# Side-chain changes in a minibinder against a Bifidobacterium thiamine-binding protein domain

The binder covered a surface of strands, adjoining loops and a flanking helix on its target, a thiamine-binding protein domain-containing protein from Bifidobacterium. The starting design was a helical minibinder of 94 residues.

Target sequence: MNESKQINRNAVRQEVPTDPETGKPYINTVAAVAIAPSGVGAELSEYVSQAVAVIRDSGLPNETNAMFTNIEGDLDDVLRVVRDATMKLAEQGYRTGVTLKLDIRPGFSGQLTEKSKLVDELLAE

Starting binder sequence: SMTNREILEKVLKQARMMLKYIEDKAAAGVLDPATNKKYIESVKKLVSIVEDLIDKDDYTDDDVDDMEVMLANSVYSVADKYGDDALYDKIFNS

Predicted complex (target, then binder):
Amino acid sequence: MNESKQINRNAVRQEVPTDPETGKPYINTVAAVAIAPSGVGAELSEYVSQAVAVIRDSGLPNETNAMFTNIEGDLDDVLRVVRDATMKLAEQGYRTGVTLKLDIRPGFSGQLTEKSKLVDELLAE
Amino acid sequence: SMTNREILEKVLKQARMMLKYIEDKAAAGVLDPATNKKYIESVKKLVSIVEDLIDKDDYTDDDVDDMEVMLANSVYSVADKYGDDALYDKIFNS
Repeated sequence: MNESKQINRNAVRQEVPTDPETGKPYINTVAAVAIAPSGVGAELSEYVSQAVAVIRDSGLPNETNAMFTNIEGDLDDVLRVVRDATMKLAEQGYRTGVTLKLDIRPGFSGQLTEKSKLVDELLAE
Repeated sequence: SMTNREILEKVLKQARMMLKYIEDKAAAGVLDPATNKKYIESVKKLVSIVEDLIDKDDYTDDDVDDMEVMLANSVYSVADKYGDDALYDKIFNS
């Protein structure tokens, strides 16, 4: 039996990139987001599309499936985009449901596609 | 008014309608096979989550609200991807 196949599940501490001019750390984050008004109805579909459009127009890498819109960026930027998308509904007085999961990996990039592929390969074992 | 169980059963019916919709579109050759597979798998997961909640029969008001939000977001995403402006009405007003 080859023991070398083990996956190190203890995260190795990573050096955190910083902006050399400001010292601000870049904290790479992938978010899965679903946003809709509470209480579904056809006349609210316009506002769901406006909230999702904020994510799509954010300039952050994004992709959709039937459950979530996924985005990747610095933690502050990701949270700002989610807040701004939520505000499209909440400012108009709608009770708003937001489902948000964050996967935060300082020192990484390009995780939106790589995470899905890696998980699929591991689960196939 | 509807009970939480009745709401979850309605959500399950609506998610199954959406799965059938995507399966029919895929069989008709709408969109590329990889996109159709991704959307079918995603809606199947939603169906499974709701089925498990109903079978568990130990869900809270918050669980039910979460499923309604997930369904509404999912119907929008499918309607947008498949270019069907009327899908929202078909699911929620049928």

Binder helix 2 lay against the target's N65–M67 loop. Helix 3 reached across target strand residues A34, I35, F68 and T99 to the helix bearing V48, V52 and R56, and helix 4 met the target near S45.

Nothing was measured in a lab: structures and outcomes alike were a model's predictions. Each variant was made from, and compared with, the best design so far, called the incumbent.

## 1. N73I

The N73I variant, changed in helix 3, was less likely to bind, by the model. Binder N73 had rested on target A34 and hydrogen-bonded to the backbone of I35. Isoleucine's side chain cannot make that bond, which may explain why the variant could not be placed reliably.

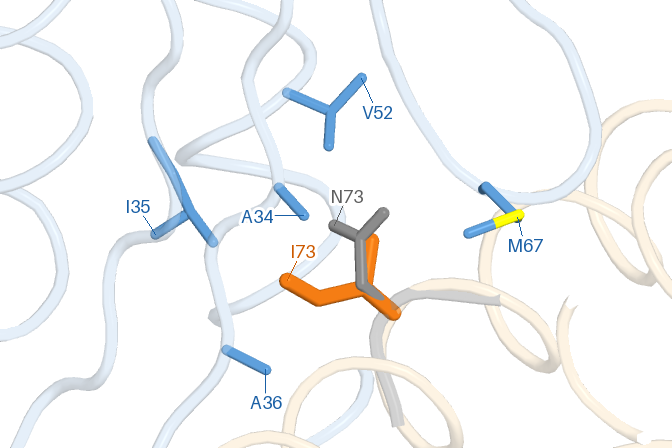
N73I laid onto the earlier design's pose, with the old side chain gray, the new one orange and target residues, including A34 and I35, blue. Dashes in these pictures mark polar contacts in a single prediction; the text counts only contacts that most of the models share.

## 2. M70I

M70I, in helix 3, left predicted binding about the same and was not kept. Methionine had touched target A34, M67, F68 and T99, whereas the shorter isoleucine reached only M67 and F68. New packing elsewhere, including binder V69 against target A34 and I35, may have compensated.

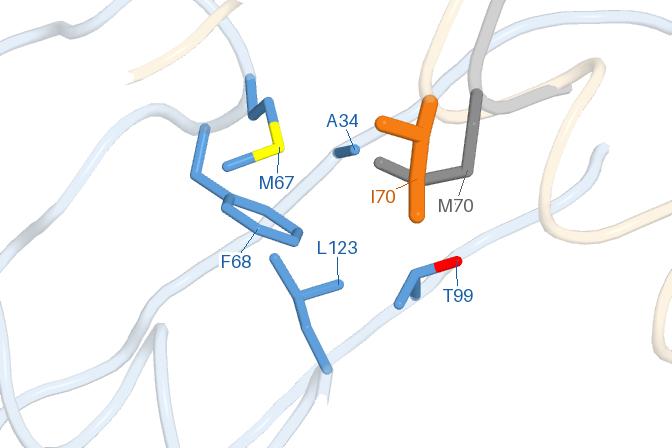
M70I with target A34, M67, F68 and T99.

## 3. S42W and N73D

Combining S42W in helix 2 with N73D in helix 3 weakened predicted binding, and no dependable complex emerged. Binder S42 had hydrogen-bonded to the target's N65–M67 loop, and N73 to the backbone of target I35. Tryptophan could crowd the loop, and aspartate replaces a hydrogen-bond donor with a charge, but their effects were not separated.

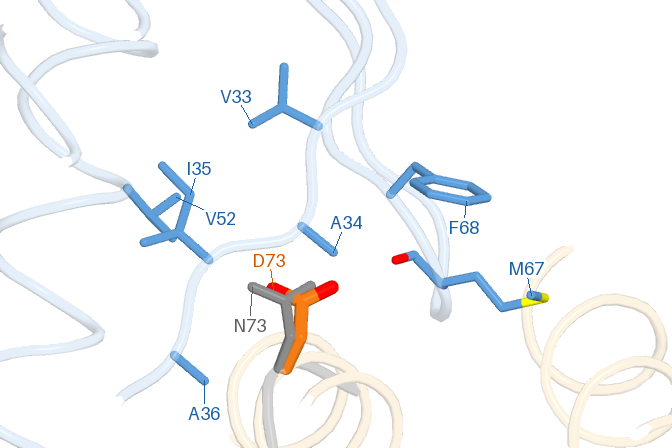
N73D laid onto the earlier design's pose, near target V33, A34, I35 and A36.

## 4. K45L and D65Y

With K45L in helix 2 and D65Y in helix 3, binding was about as likely as before, by the model, and the incumbent stayed. Leucine preserved lysine's contact with target M67. Tyrosine exchanged a salt bridge to target R95 for packing on R95 and G97 and a hydrogen bond to the G97 backbone. The salt bridge therefore appeared replaceable, at least in this pairing.

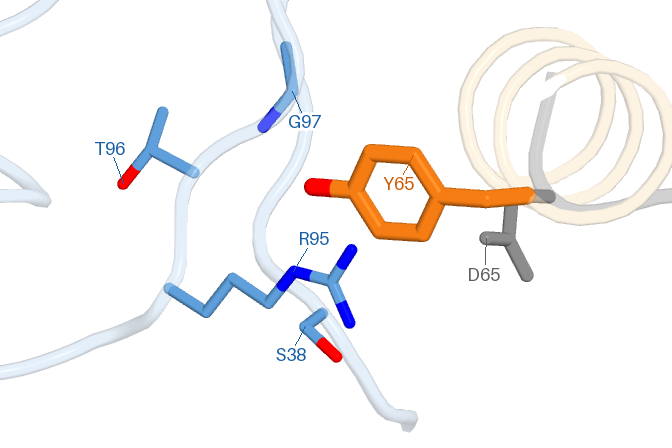
D65Y beside target R95, T96 and G97.

## 5. S74G

The S74G variant, changed in helix 3, was predicted to bind more tightly and became the incumbent. Serine had hydrogen-bonded to the backbone of target A66, which glycine only grazed. Binder S42 also lost its hydrogen bond to target N65, so the contacts did not explain the gain. Removing the side chain may have eased the fit against the loop.

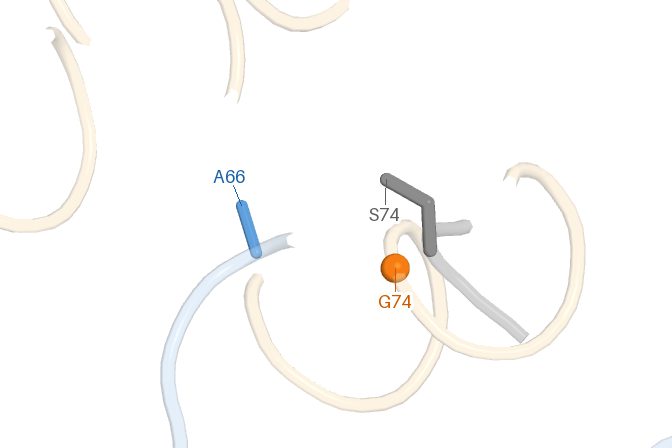
S74G next to target A66.

## 6. V78Y

V78Y, in helix 3, made binding far less likely, by the model. Valine had sat against target A66, and with tyrosine the binder had no convincing placement. The space beside the loop was probably too small for an aromatic ring.

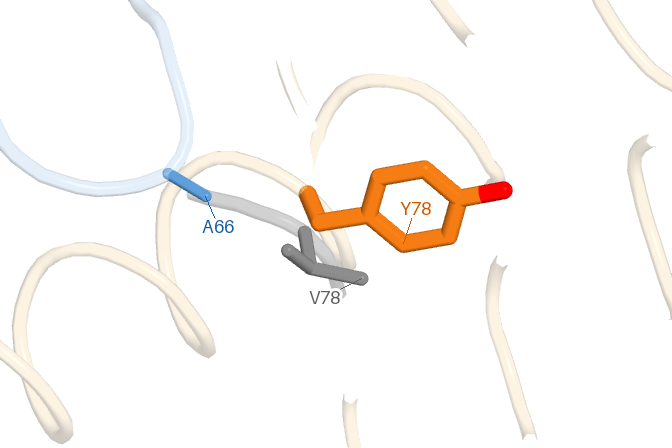
V78Y laid onto the earlier design's pose, with target A66.

## 7. S77Y

Predicted binding weakened with S77Y in helix 3. Serine had only brushed target T64 and N65, and tyrosine left the binding arrangement uncertain. Whatever room surrounded the serine apparently did not suit a large, rigid ring.

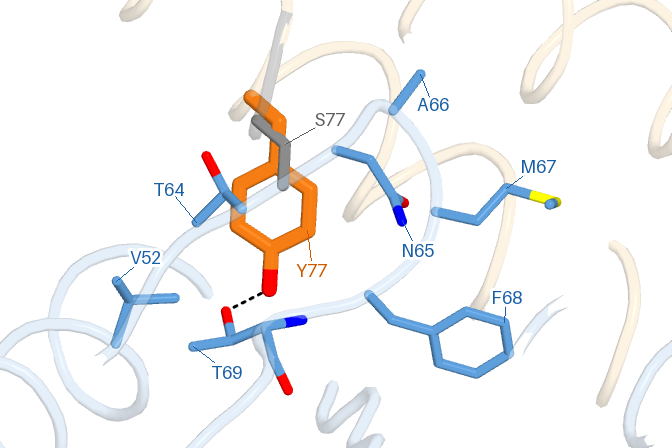
S77Y among target T64, N65, A66 and F68.

## 8. S42T

The helix 2 variant S42T was predicted to bind more weakly. Threonine still touched target A66 and M67 but lost serine's contact with N65 and its hydrogen bond to the A66 backbone. A salt bridge from binder K38 to target E63 also disappeared. The added methyl group may have turned the hydroxyl away from the loop.

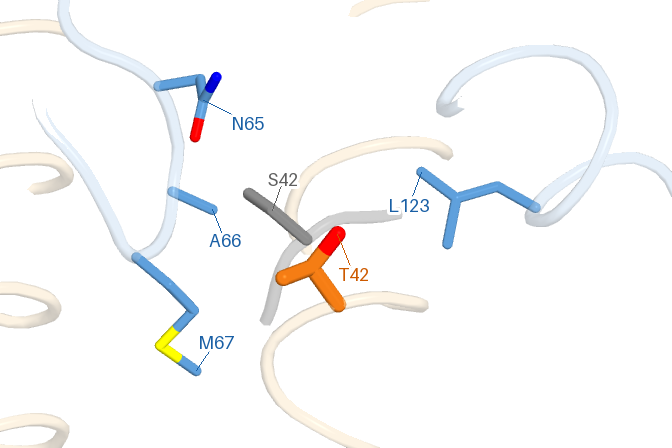
S42T with target N65, A66 and M67.

## 9. S42V and D65E

Together, S42V and D65E lowered the modelled likelihood of binding, and the complex could not be predicted with confidence. Valine removed the hydroxyl available for bonding to the backbone of target A66, while glutamate lengthened a side chain that by then scarcely reached target R95. Poor tolerance of branching at binder position 42 would agree with S42T, although neither change was tested alone.

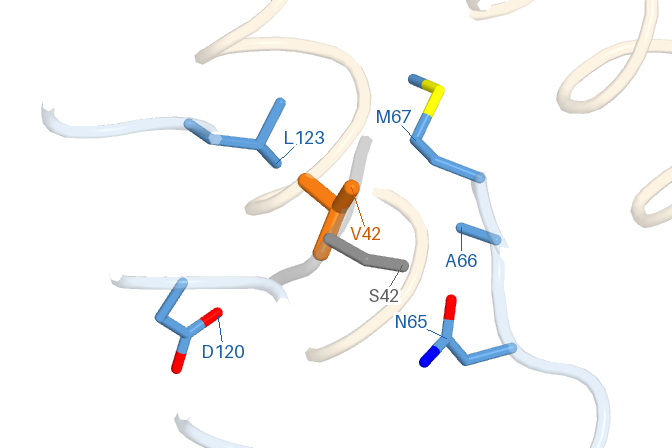
S42V near target N65, A66 and M67.

## 10. D65E and Y76L

A variant carrying D65E and Y76L, both in helix 3, was less likely to bind, by the model, and had no well-defined position on the target. Binder Y76 had covered V48, S49 and V52 on the target helix, a patch that leucine may be too small to span. However, D65E, near target R95, was shared with the previous variant and could have contributed to both losses.

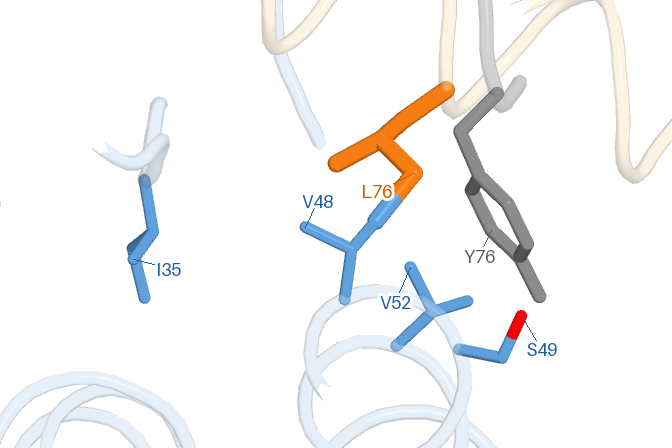
Y76L facing target V48, S49 and V52.

## 11. Y39Q

With Y39Q in helix 2, the binder was predicted to bind more weakly. Tyrosine had hydrogen-bonded to the backbone of target T64 while lying against N65 and A66. No trustworthy arrangement was found with glutamine, which can form hydrogen bonds but presumably could not replace the ring's broad packing surface.

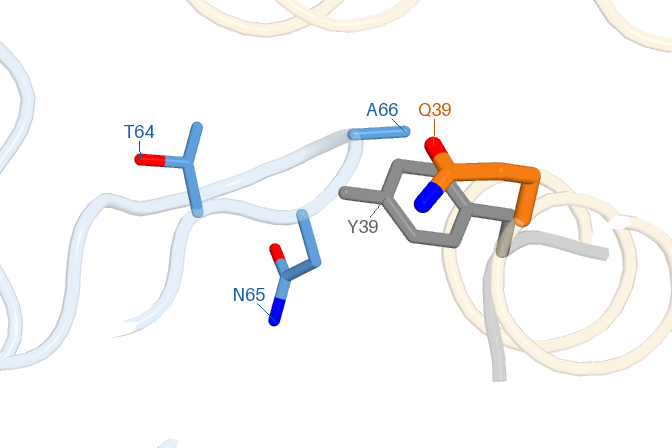
Y39Q beside target T64, N65 and A66.

## 12. S77N and Y88F

The variant pairing S77N in helix 3 with Y88F in helix 4 was predicted to bind far more tightly, and both changes were carried forward. Where serine had made only glancing contact, N77 packed against target T64 and hydrogen-bonded to the backbone of N65 and F68. Binder F88 retained tyrosine's contacts with target L44 and S45.

Asparagine reaches farther than serine, and its amide can both donate and accept hydrogen bonds, which suits exposed backbone. The contacts thus pointed toward position 77, but no variant isolated either change.

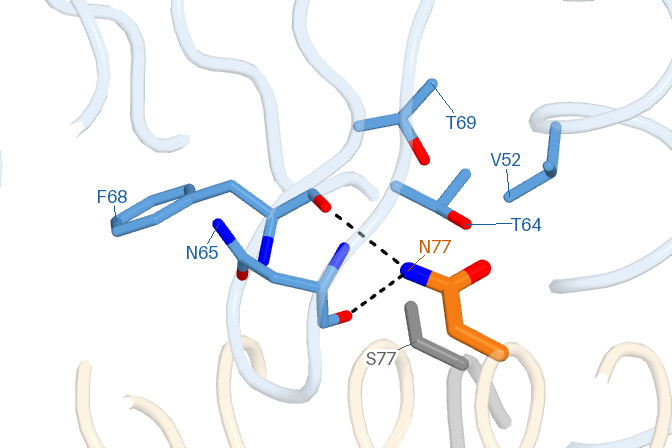
S77N with target T64, N65 and F68.

## 13. F88S

F88S, in helix 4, reduced the likelihood of binding, by the model. Phenylalanine had leaned on target L44 and S45, whereas serine lost L44 and hardly met S45. This end of the target helix seemed to favor a large nonpolar partner.

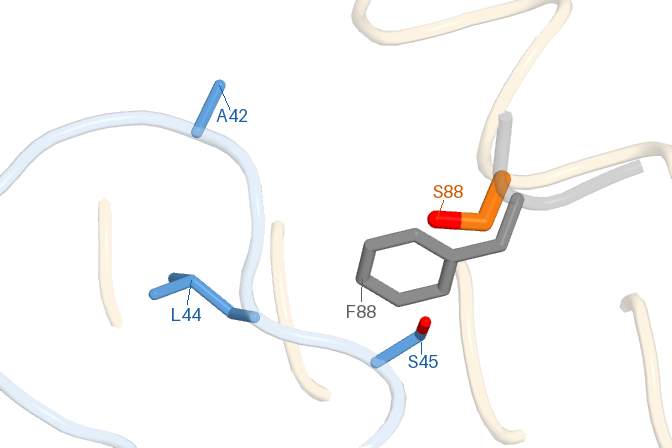
F88S near target A42, L44 and S45.

## 14. Y76F

Predicted binding was essentially unchanged by Y76F in helix 3, so tyrosine was retained. Phenylalanine covered the same target residues, V48, S49 and V52, suggesting that the ring supplied the useful contact and the hydroxyl added little.

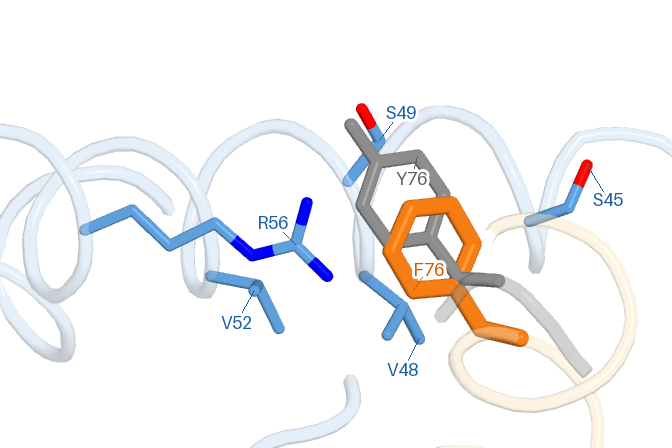
Y76F facing target V48, S49, V52 and R56.

## 15. M70I

Tried again on the current incumbent, M70I gave much tighter predicted binding and was adopted. Methionine's packing had by then narrowed to target F68. Isoleucine engaged target M67, F68 and T99, and binder D66 gained a hydrogen bond to T99.

The same change had been neutral in variant 2, before S74G, S77N and Y88F were present. Those changes may have settled helix 3 into a position where a compact, branched side chain fitted the target strands better than flexible methionine.

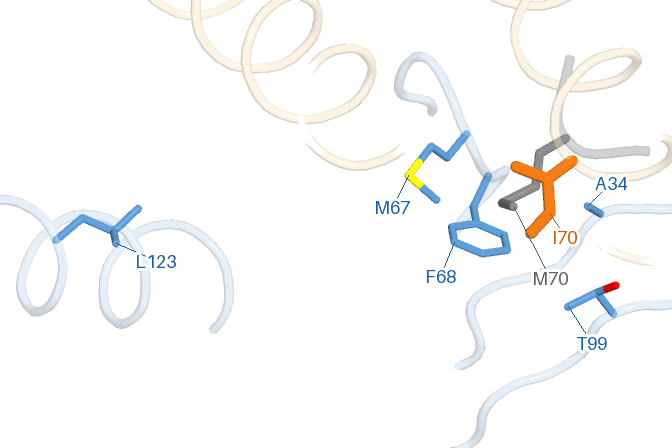
M70I among target A34, M67, F68 and T99.

## 16. I70L

The I70L variant was predicted to bind far more weakly. Leucine kept target F68 and T99 but lost M67, and the hydrogen bond from binder D66 to target T99 vanished. Since leucine and isoleucine have the same size and similar hydrophobicity, the position of the branch probably mattered.

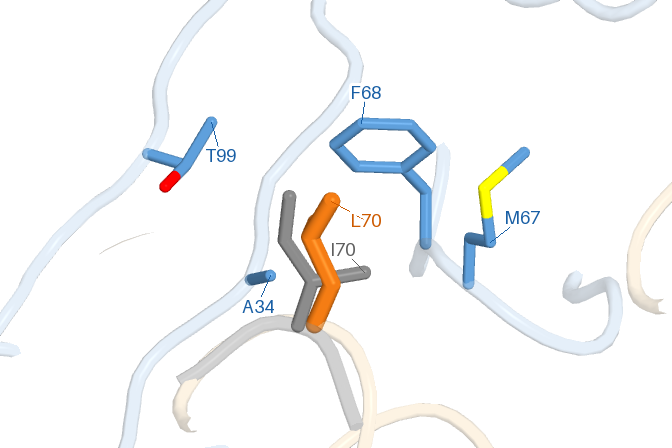
I70L with target A34, M67, F68 and T99.

## 17. Q14R

Q14R, in helix 1, made no appreciable difference to predicted binding and was not kept. Neither glutamine nor arginine contacted the target consistently, so the added charge apparently had no partner there.

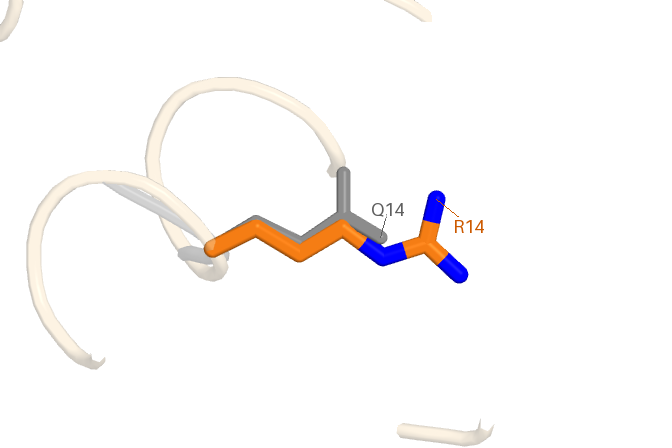
Q14R, with no target residue close enough to be drawn.

## The resulting design and the target's preferences

The best design was variant 15, which carried M70I, S74G, S77N and Y88F. It was predicted to bind far more tightly than the start, and its interface was modelled with confidence.

Final binder sequence: SMTNREILEKVLKQARMMLKYIEDKAAAGVLDPATNKKYIESVKKLVSIVEDLIDKDDYTDDDVDDMEVILANGVYNVADKYGDDALFDKIFNS

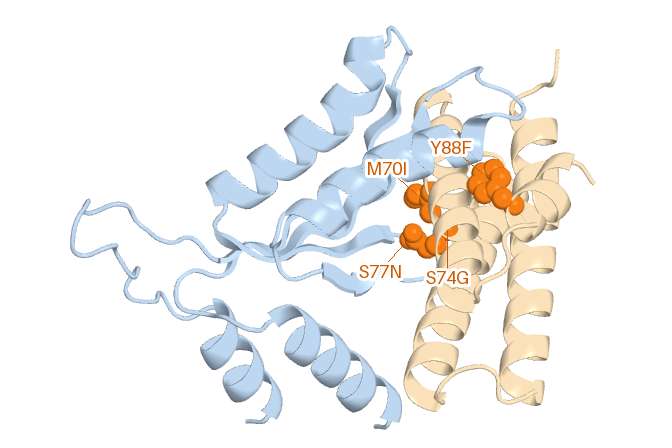
The final complex, with the target pale blue, the binder pale orange and side chains that differ from the start as orange spheres.

The predictions favored a binder that hydrogen-bonds to the target's exposed backbone with closely fitting side chains. Binder Y39 met target T64, binder S42 met target A66, binder N73 met target I35, and binder N77 met target N65 and F68. Beside target A66, they favored compact binder residues: glycine at 74 and valine at 78.

Around this polar center, the model preferred isoleucine at binder position 70, against target M67, F68 and T99, once the other changes were in place. Aromatic rings at binder positions 76 and 88 suited the target helix. Binder K38, D65 and D80 formed salt bridges with target E63, R95 and R56, respectively, although none was shown to be essential.

The predictions argued against bulky rings at binder positions 77 and 78, branching at 42, a nonpolar replacement at 73, leucine at 70, and exchanging the ring at 39 or 88 for a smaller polar group.